# A helical minibinder on the SET domain of SETD7

The starting design is an 88-residue helical minibinder set against the SET domain of the histone-lysine N-methyltransferase SETD7 from *Halocynthia roretzi*.

Target sequence: ELVYAAPSKIPNAGEGLYAKCDVDQDTVMAFYNGVRLKQDEVENRDWSQNSNTISLTDDIAIDVPEEYVSTDNYCASLGHKVNHSFDPNCRYDIYQHPRFGFIKCVRTIRGVSEGDELTVHYT

Starting design: SEELKASYREFFKKYMSKYTSKELRRIFFGDSEESKKERREVMKEALPATMEFAKERGLSEDELKIVLKVLLQNLFLMKLKIAKQFAV

In silico complex, binder last:
């Protein structure tokens, strides 16, 4: 376990995700996993249902089940808690998980120190 | 107050639920003149809806300023989350 959830240092962002220890560049810090939905379904439902949805492929999106959005005990997938920054220290990346298969992850793009908030550029 | 902010965030969520993610992608990121016109109309509609929220609840001038700040923050966050949804 390389991360913990805590109030974000980013104003009005709610919770964020933080490094528990120093890590090197290209370290997988968290998984972004959930229910697989068709992109057509996601695109055509109302926006309020998509707050924690991320694309996986052109055809498939990953959606985080509502019951797991606010829980720290779902340690297999905390990627949805990572906030946006224009100067990020992480990126979303494709990950082949031995159990879950093809998912997304949060991976460092530079060295990160213990206590740093992890961020990604959402675009 | 945090209670007021939470109440407005729920109102905003319900107000914006009339749009699909596909429509909001067009509204926030479209380049055509029609998309730009539609974006301006959506922004113009959000302000009166927020003023009605404030009127219904008898908000003070200071409370209204808080709610308007939250409106802008919600719009910005929504734009970012739409980008995340459509990034591959």
């Amino acid at each position: 376990e390389l991360v913990y959830a805590a109030p974000s240092k980013i104003p009005n962002a709610g919770e964020g995700l933080y490094a528990k220890c120093d890590v090197d560049q290209d370290t997988v810090m968290a998984f972004y996993n959930g229910v697989r939905l068709k992109q057509d379904e996601v695109e055509n439902r109302d926006w309020s249902q998509n707050s924690n949805t991320i694309s996986l492929t052109d055809d498939i999106a990953i959606d985080v089940p509502e019951e797991y959005v606010s829980t720290d005990n779902y340690c297999a997938s905390l990627g949805h808690k990572v906030n946006h920054s224009f100067d990020p220290n992480c990126r979303y990346d494709i990950y082949q998980h031995p159990r879950f298969g093809f998912i997304k992850c949060v991976r460092t793009i530079r060295g990160v120190s213990e206590g740093d908030e992890l961020t990604v550029h959402y675009t | 107050s945090e209670e007021l902010k939470a109440s407005y965030r729920e109102f905003f969520k319900k107000y914006m639920s009339k749009y699909t993610s596909k429509e909001l992608r067009r509204i926030f990121f479209g380049d055509s003149e029609e998309s730009k016109k539609e974006r301006r109309e959506v922004m113009k509609e959000a302000l009166p809806a927020t003023m009605e929220f404030a009127k219904e609840r008898g908000l003070s001038e200071d409370e209204l300023k808080i709610v308007l700040k939250v409106l802008l923050q919600n719009l910005f966050l929504m734009k970012l989350k739409i980008a995340k949804q459509f990034a591959v």

Binder residues 19 to 24, leading into helix 2, lie along the target stretch from Glu43 to Asn50. Binder helix 4 passes target His84, Phe86 and Tyr122 and ends in backbone hydrogen bonds to target Ser55. Every structure and outcome here comes from prediction rather than measurement. Each mutant is compared with the parent sequence, meaning the best design so far, and replacements always refer to the binder.

## Helix 4 and the loop before helix 2

Gln73Ala removes a helix 4 amide that hydrogen-bonds to target Asn12. The prediction is that it leaves binding about unchanged. Alanine only grazes that asparagine, so the bond seems dispensable.

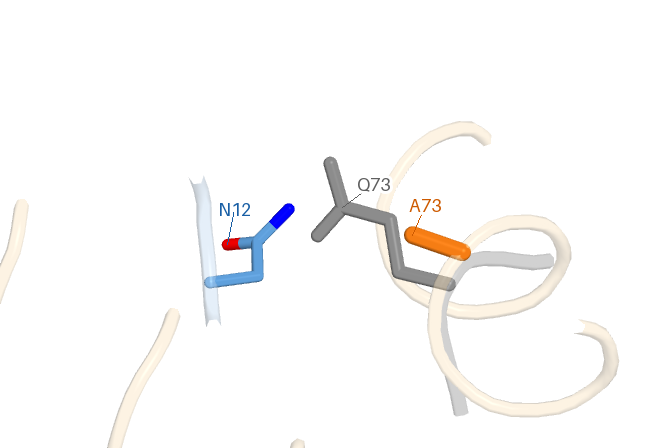
Gln73Ala beside target Asn12, with the old side chain gray, the new one orange and target residues blue. Throughout, dashed lines are the polar contacts of just the one model drawn; the description keeps to bonds found in a majority of the models.

Tyr19Asp changes a loop residue whose backbone hydrogen-bonds to that of target Trp47. Set against the parent sequence, its predicted binding is far inferior. No reliable pose emerges to explain why, though a negative charge may be unwelcome near target Glu43 and Asp46.

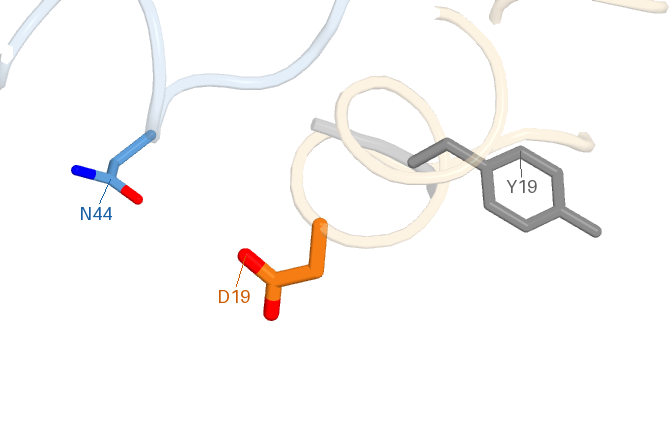
Tyr19Asp laid onto the parent's pose, with target Asn44.

Tyr19Lys puts a positive charge at the same backbone-bonded position. Introduced into the parent sequence, it produces no net change in modeled binding. The backbone bond survives, binder Lys84 settles against target Tyr32, and binder Lys13 leaves target Ser48. A ring is apparently not essential here.

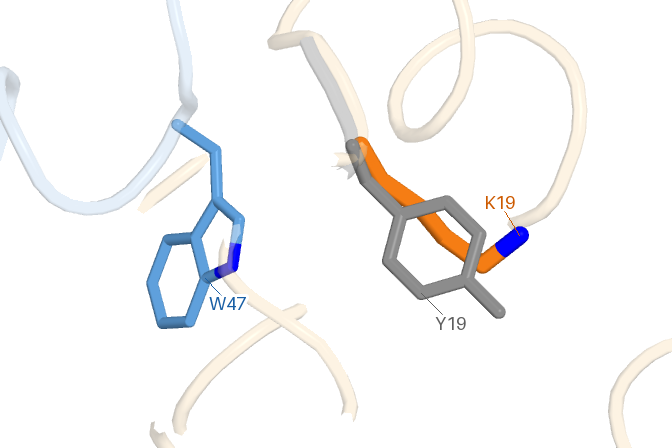
Tyr19Lys with target Trp47.

Gln73Leu trades the amide bonded to target Asn12 for a similarly sized hydrocarbon. As modeled, it appears to leave binding unaffected. Leucine rests against the asparagine, suggesting that polar and nonpolar contacts serve about equally.

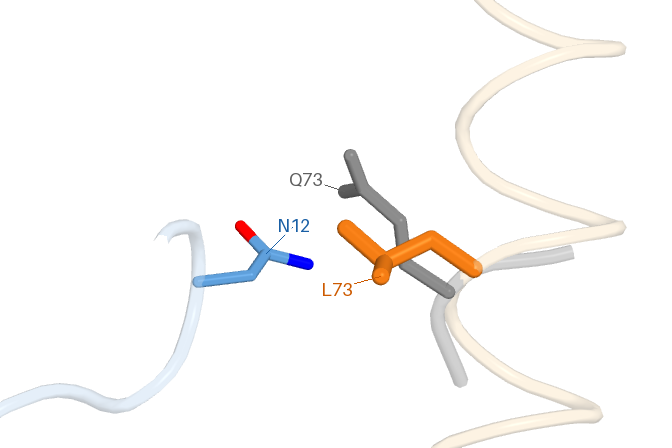
Gln73Leu with target Asn12.

Val70Leu enlarges a helix 4 residue with no steady target contact. Predicted affinity shows no real departure from the parent sequence. Leucine brushes target Asn12, binder Lys13 gains a salt bridge to target Glu66, and binder Ser21 loses its backbone bond to target Glu43. These shifts may offset one another.

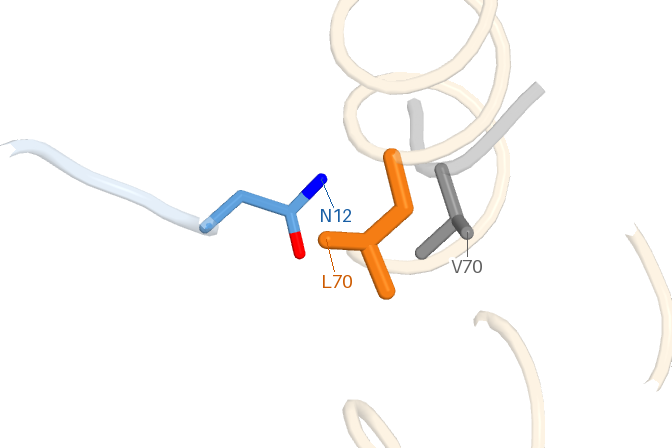
Val70Leu with target Asn12.

## The binder's tail and helix 2

Val88Ser alters the last residue, which lightly touches target Ser55, Leu56, Asp58 and Lys104. With serine present, the binder's grip is expected to hold. Faint contacts remain with target Ser55 and Lys104, and this side chain probably contributes little.

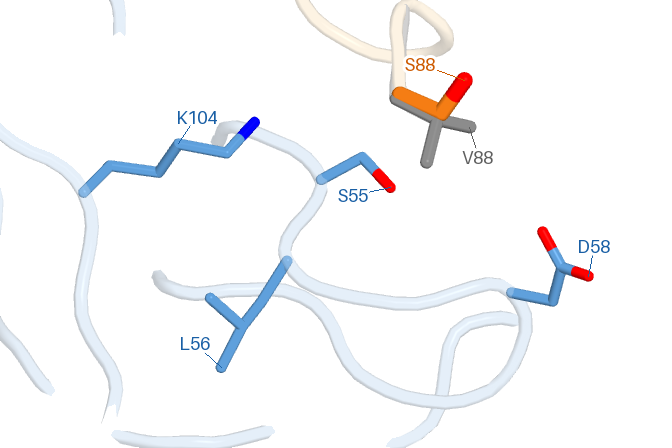
Val88Ser with target Ser55, Leu56, Asp58 and Lys104.

Leu24Ala shortens a helix 2 side chain that leans on target Trp47. The prediction is that it strengthens binding, and it is carried forward. Alanine scarcely reaches the indole ring, so added contact cannot explain the gain. It may relieve crowding or favor the helix.

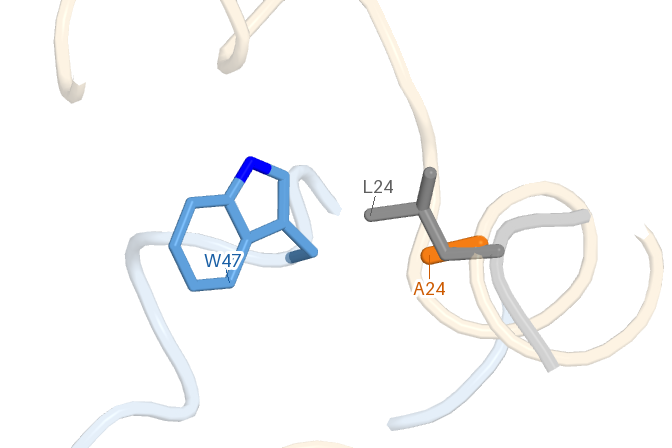
Leu24Ala with target Trp47.

## The middle of helix 4

Phe76Trp enlarges a ring lying against target Phe86. Compared with the parent sequence, which now carries Ala24, its predicted binding is indistinguishable. Tryptophan keeps the same partner, and its extra surface seems to go unused.

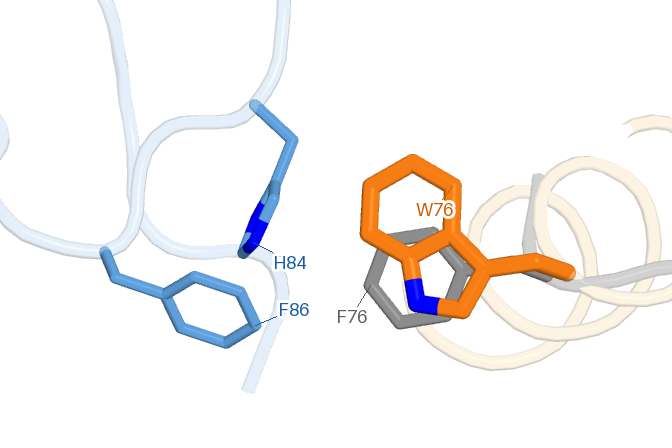
Phe76Trp with target His84 and Phe86.

Ala83Tyr puts a phenol where a methyl group just reaches target Tyr122 and Thr123. In the parent sequence, it produces a loss in computed binding. Tyrosine presses against both residues, but binder Ile82 loses contact with target Trp47. The bulk may shift the helix.

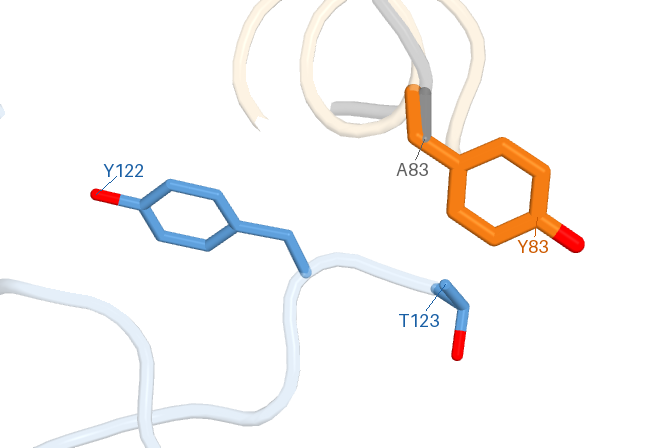
Ala83Tyr with target Tyr122 and Thr123.

Lys81Gln substitutes a neutral amide for a charged side chain that only skims target Ser51 in the parent sequence. As modeled, it appears to enhance binding greatly, and it is kept alongside Ala24. Glutamine hydrogen-bonds to the backbone of target Trp47 and nestles against that residue and target Ser51. Binder Lys84 gains a bond to the target Ser51 backbone, binder Gln85 exchanges target Val42 for Thr53, and binder Ile82 leaves target Trp47. The shorter amide probably has the right reach for this backbone and costs less to bury than a charge.

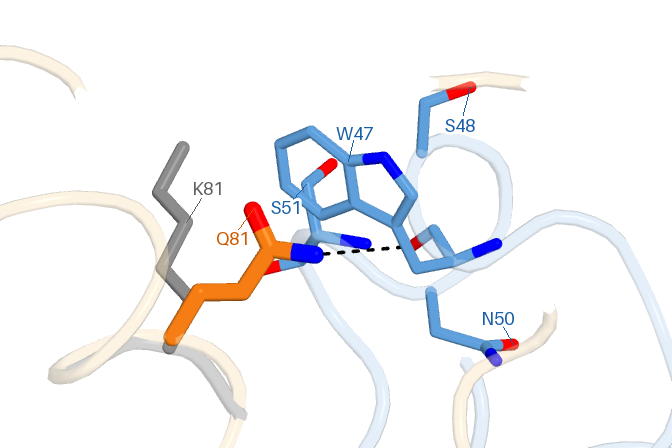
Lys81Gln with target Trp47, Ser48, Asn50 and Ser51.

Leu80Phe makes an aromatic of the residue resting on target His84. Predicted affinity shows a steep decline from the parent sequence. The ring contacts target His84 and Phe86, while binder Phe76 loses target Phe86 and binder Gln85 slips from target Thr53 back to Val42. The new ring may displace its neighbor.

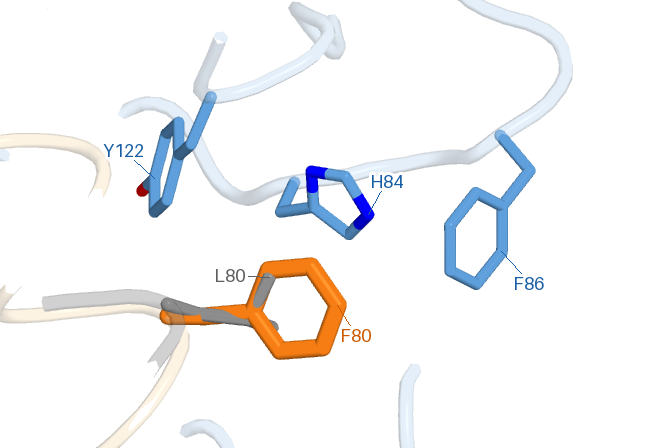
Leu80Phe with target His84, Phe86 and Tyr122.

## Helix 1 and the last turns of helix 4

Arg9Val removes a helix 1 charge in glancing contact with target Asn12. With valine present, the binder's hold is expected to stay about the same. Valine finds no steady partner, binder Gln85 gains a hydrogen bond to target Asn50, and binder Lys13 leaves target Ser48. Position 9 looks peripheral.

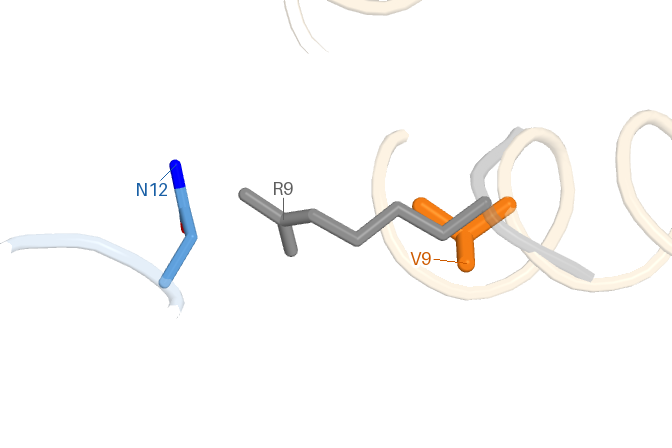
Arg9Val with target Asn12.

Gln85Phe changes a residue that touches target Asn50 and Thr53 and bonds through its backbone to target Ser55. The prediction is that binding stays much as it is. The ring meets target Val42, Glu43, Thr53 and Ile54, and binder Gln81 gains a bond to the target Asn50 backbone. The bonds to target Ser55 persist and may matter more than the side chain.

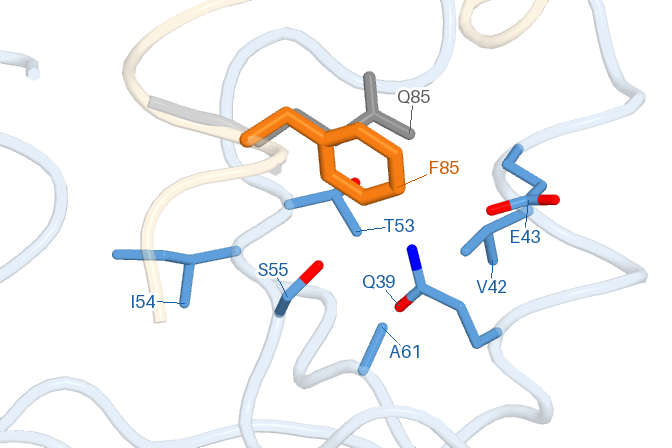
Gln85Phe with target Val42, Glu43, Thr53, Ile54 and Ser55 among the residues drawn.

Leu80Arg brings a charge to the contact with target His84. Set against the parent sequence, this mutant's predicted binding is inferior. Arginine reaches target His84 and Tyr122, but binder Gln85 loses target Thr53, as it does with phenylalanine at position 80. The site seems to prefer a compact aliphatic group.

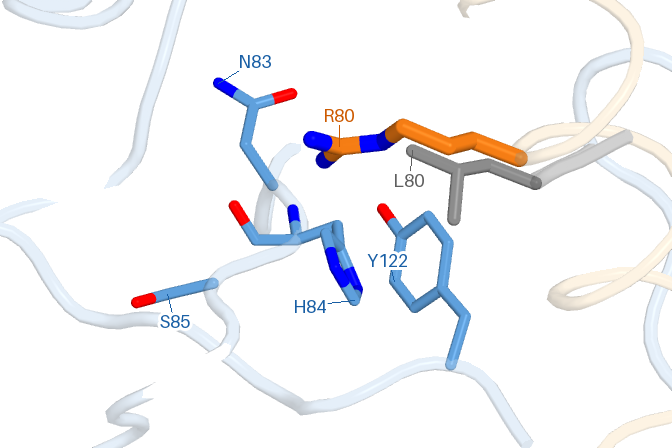
Leu80Arg with target Asn83, His84, Ser85 and Tyr122.

Ala83Trp places an indole where alanine now sits snugly against target Tyr122 and Thr123. Introduced into the parent sequence, it produces a large loss in modeled binding. Tryptophan contacts target Phe86, His121 and Thr123, and binder Leu80, Lys84 and Gln85 pick up target Tyr122, Tyr32 and Val42, respectively. However, binder Gln85 loses target Thr53 and its bond to the target Ser55 backbone. As with tyrosine, bulk probably levers the helix out of place.

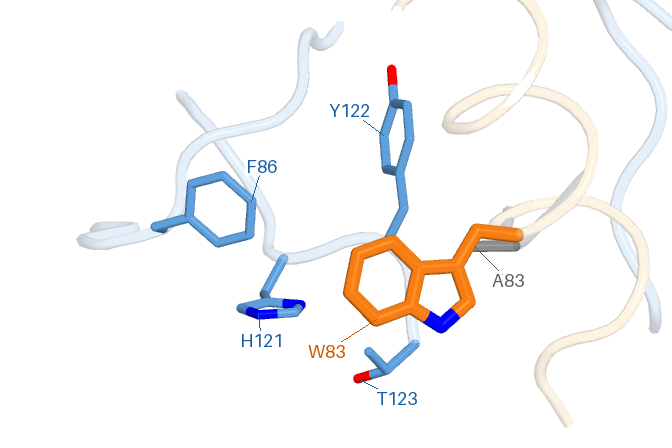
Ala83Trp with target Phe86, His121, Tyr122 and Thr123.

Arg9Met swaps the arginine grazing target Asn12 for a long, neutral chain. In the model, binding appears unaffected. Like valine, methionine makes no lasting target contact, which fits a position at the rim.

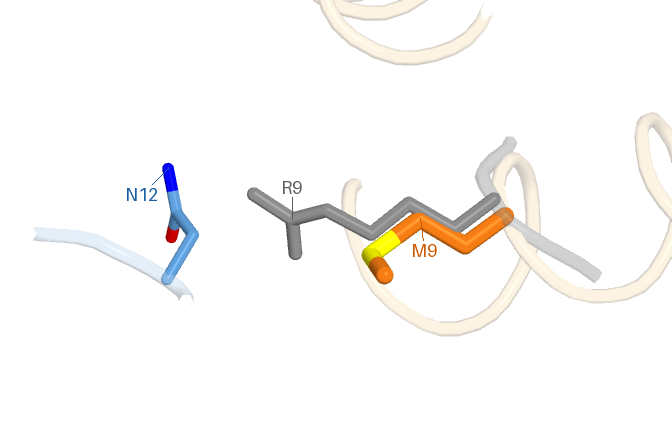
Arg9Met with target Asn12.

## Along the target from Glu43 to Ser48

Tyr19Gln puts an amide on the loop residue whose backbone pairs with target Trp47. Predicted affinity falls far below that of the parent sequence. The backbone bond remains, so the contacts do not explain the loss. Tyrosine and lysine may support the loop with more nonpolar surface than glutamine or aspartate, although the lysine result comes from an earlier parent.

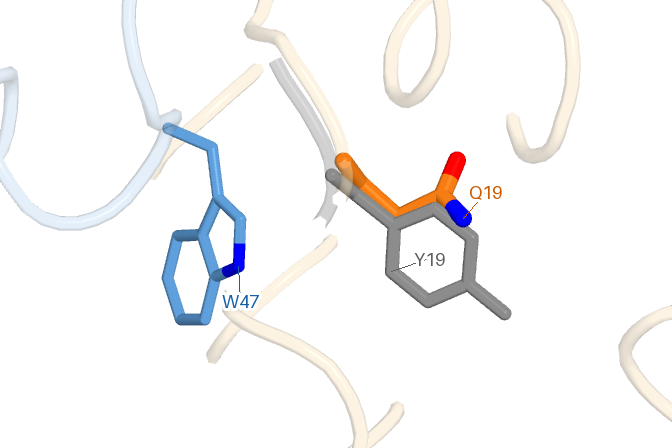
Tyr19Gln with target Trp47.

Phe86Tyr adds a hydroxyl to the binder ring lying against target Glu43. With it present, the binder's hold is expected to tighten, and the replacement joins the parent sequence. Tyrosine keeps the same contact, with no new hydrogen bond evident. Its polar tip may simply suit the charged surroundings better.

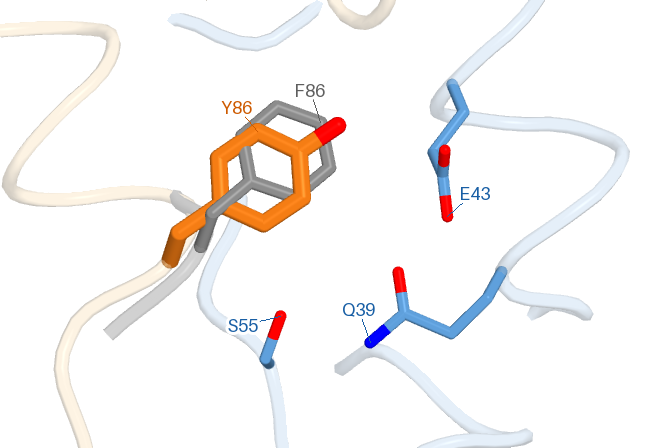
Binder Phe86Tyr with target Gln39, Glu43 and Ser55.

Ser17His enlarges a helix 1 residue in light contact with target Asp46 and Trp47. Compared with the parent sequence, its computed binding is inferior. Histidine leans on target Asp46 while binder Lys13 loses target Ser48. Other mutants tolerate that loss, so crowding by the ring may be the likelier cause.

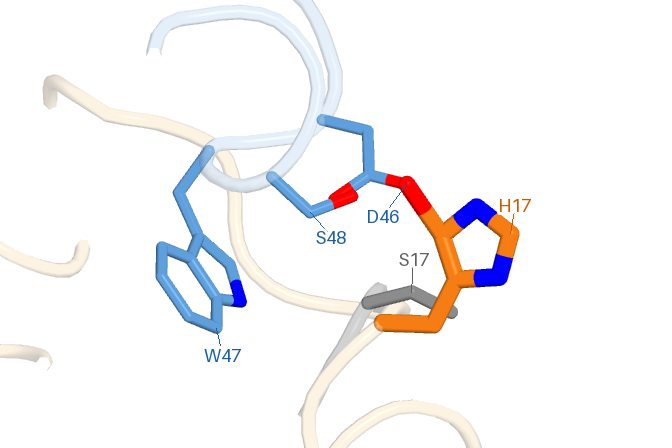
Ser17His with target Asp46, Trp47 and Ser48.

## The whole interface

The best design combines Leu24Ala + Lys81Gln + Phe86Tyr. Its predicted binding is far better than that of the starting design, and its interface is modeled with confidence.

Final design: SEELKASYREFFKKYMSKYTSKEARRIFFGDSEESKKERREVMKEALPATMEFAKERGLSEDELKIVLKVLLQNLFLMKLQIAKQYAV

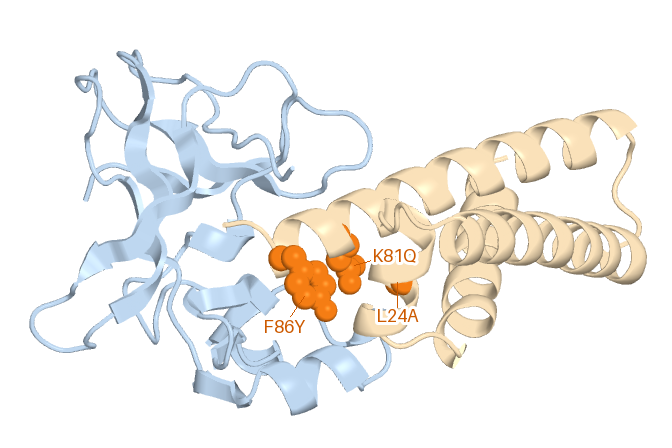
The final complex, with the target pale blue, the binder pale orange and side chains that differ from the start as orange spheres.

The predictions favor a binder anchored by backbone hydrogen bonds in two places: binder residues 19 to 22 against target Glu43 to Trp47, and binder Gln85 against target Ser55. Around target Trp47, they favor a small alanine at binder position 24 and, above all, a neutral glutamine at 81 that reaches the target backbone. Elsewhere on the binder, they prefer tyrosine at 86, leucine at 80, alanine at 83 and serine at 17, with tyrosine retained at 19.

Binder positions 9, 70, 73, 76, 85 and 88 tolerate the replacements tried without predicted gain. The models argue against aspartate or glutamine at 19, histidine at 17, phenylalanine or arginine at 80, and large aromatics at 83. At 80 and 83, larger side chains touch more of the target but appear to disturb the contacts their neighbors make.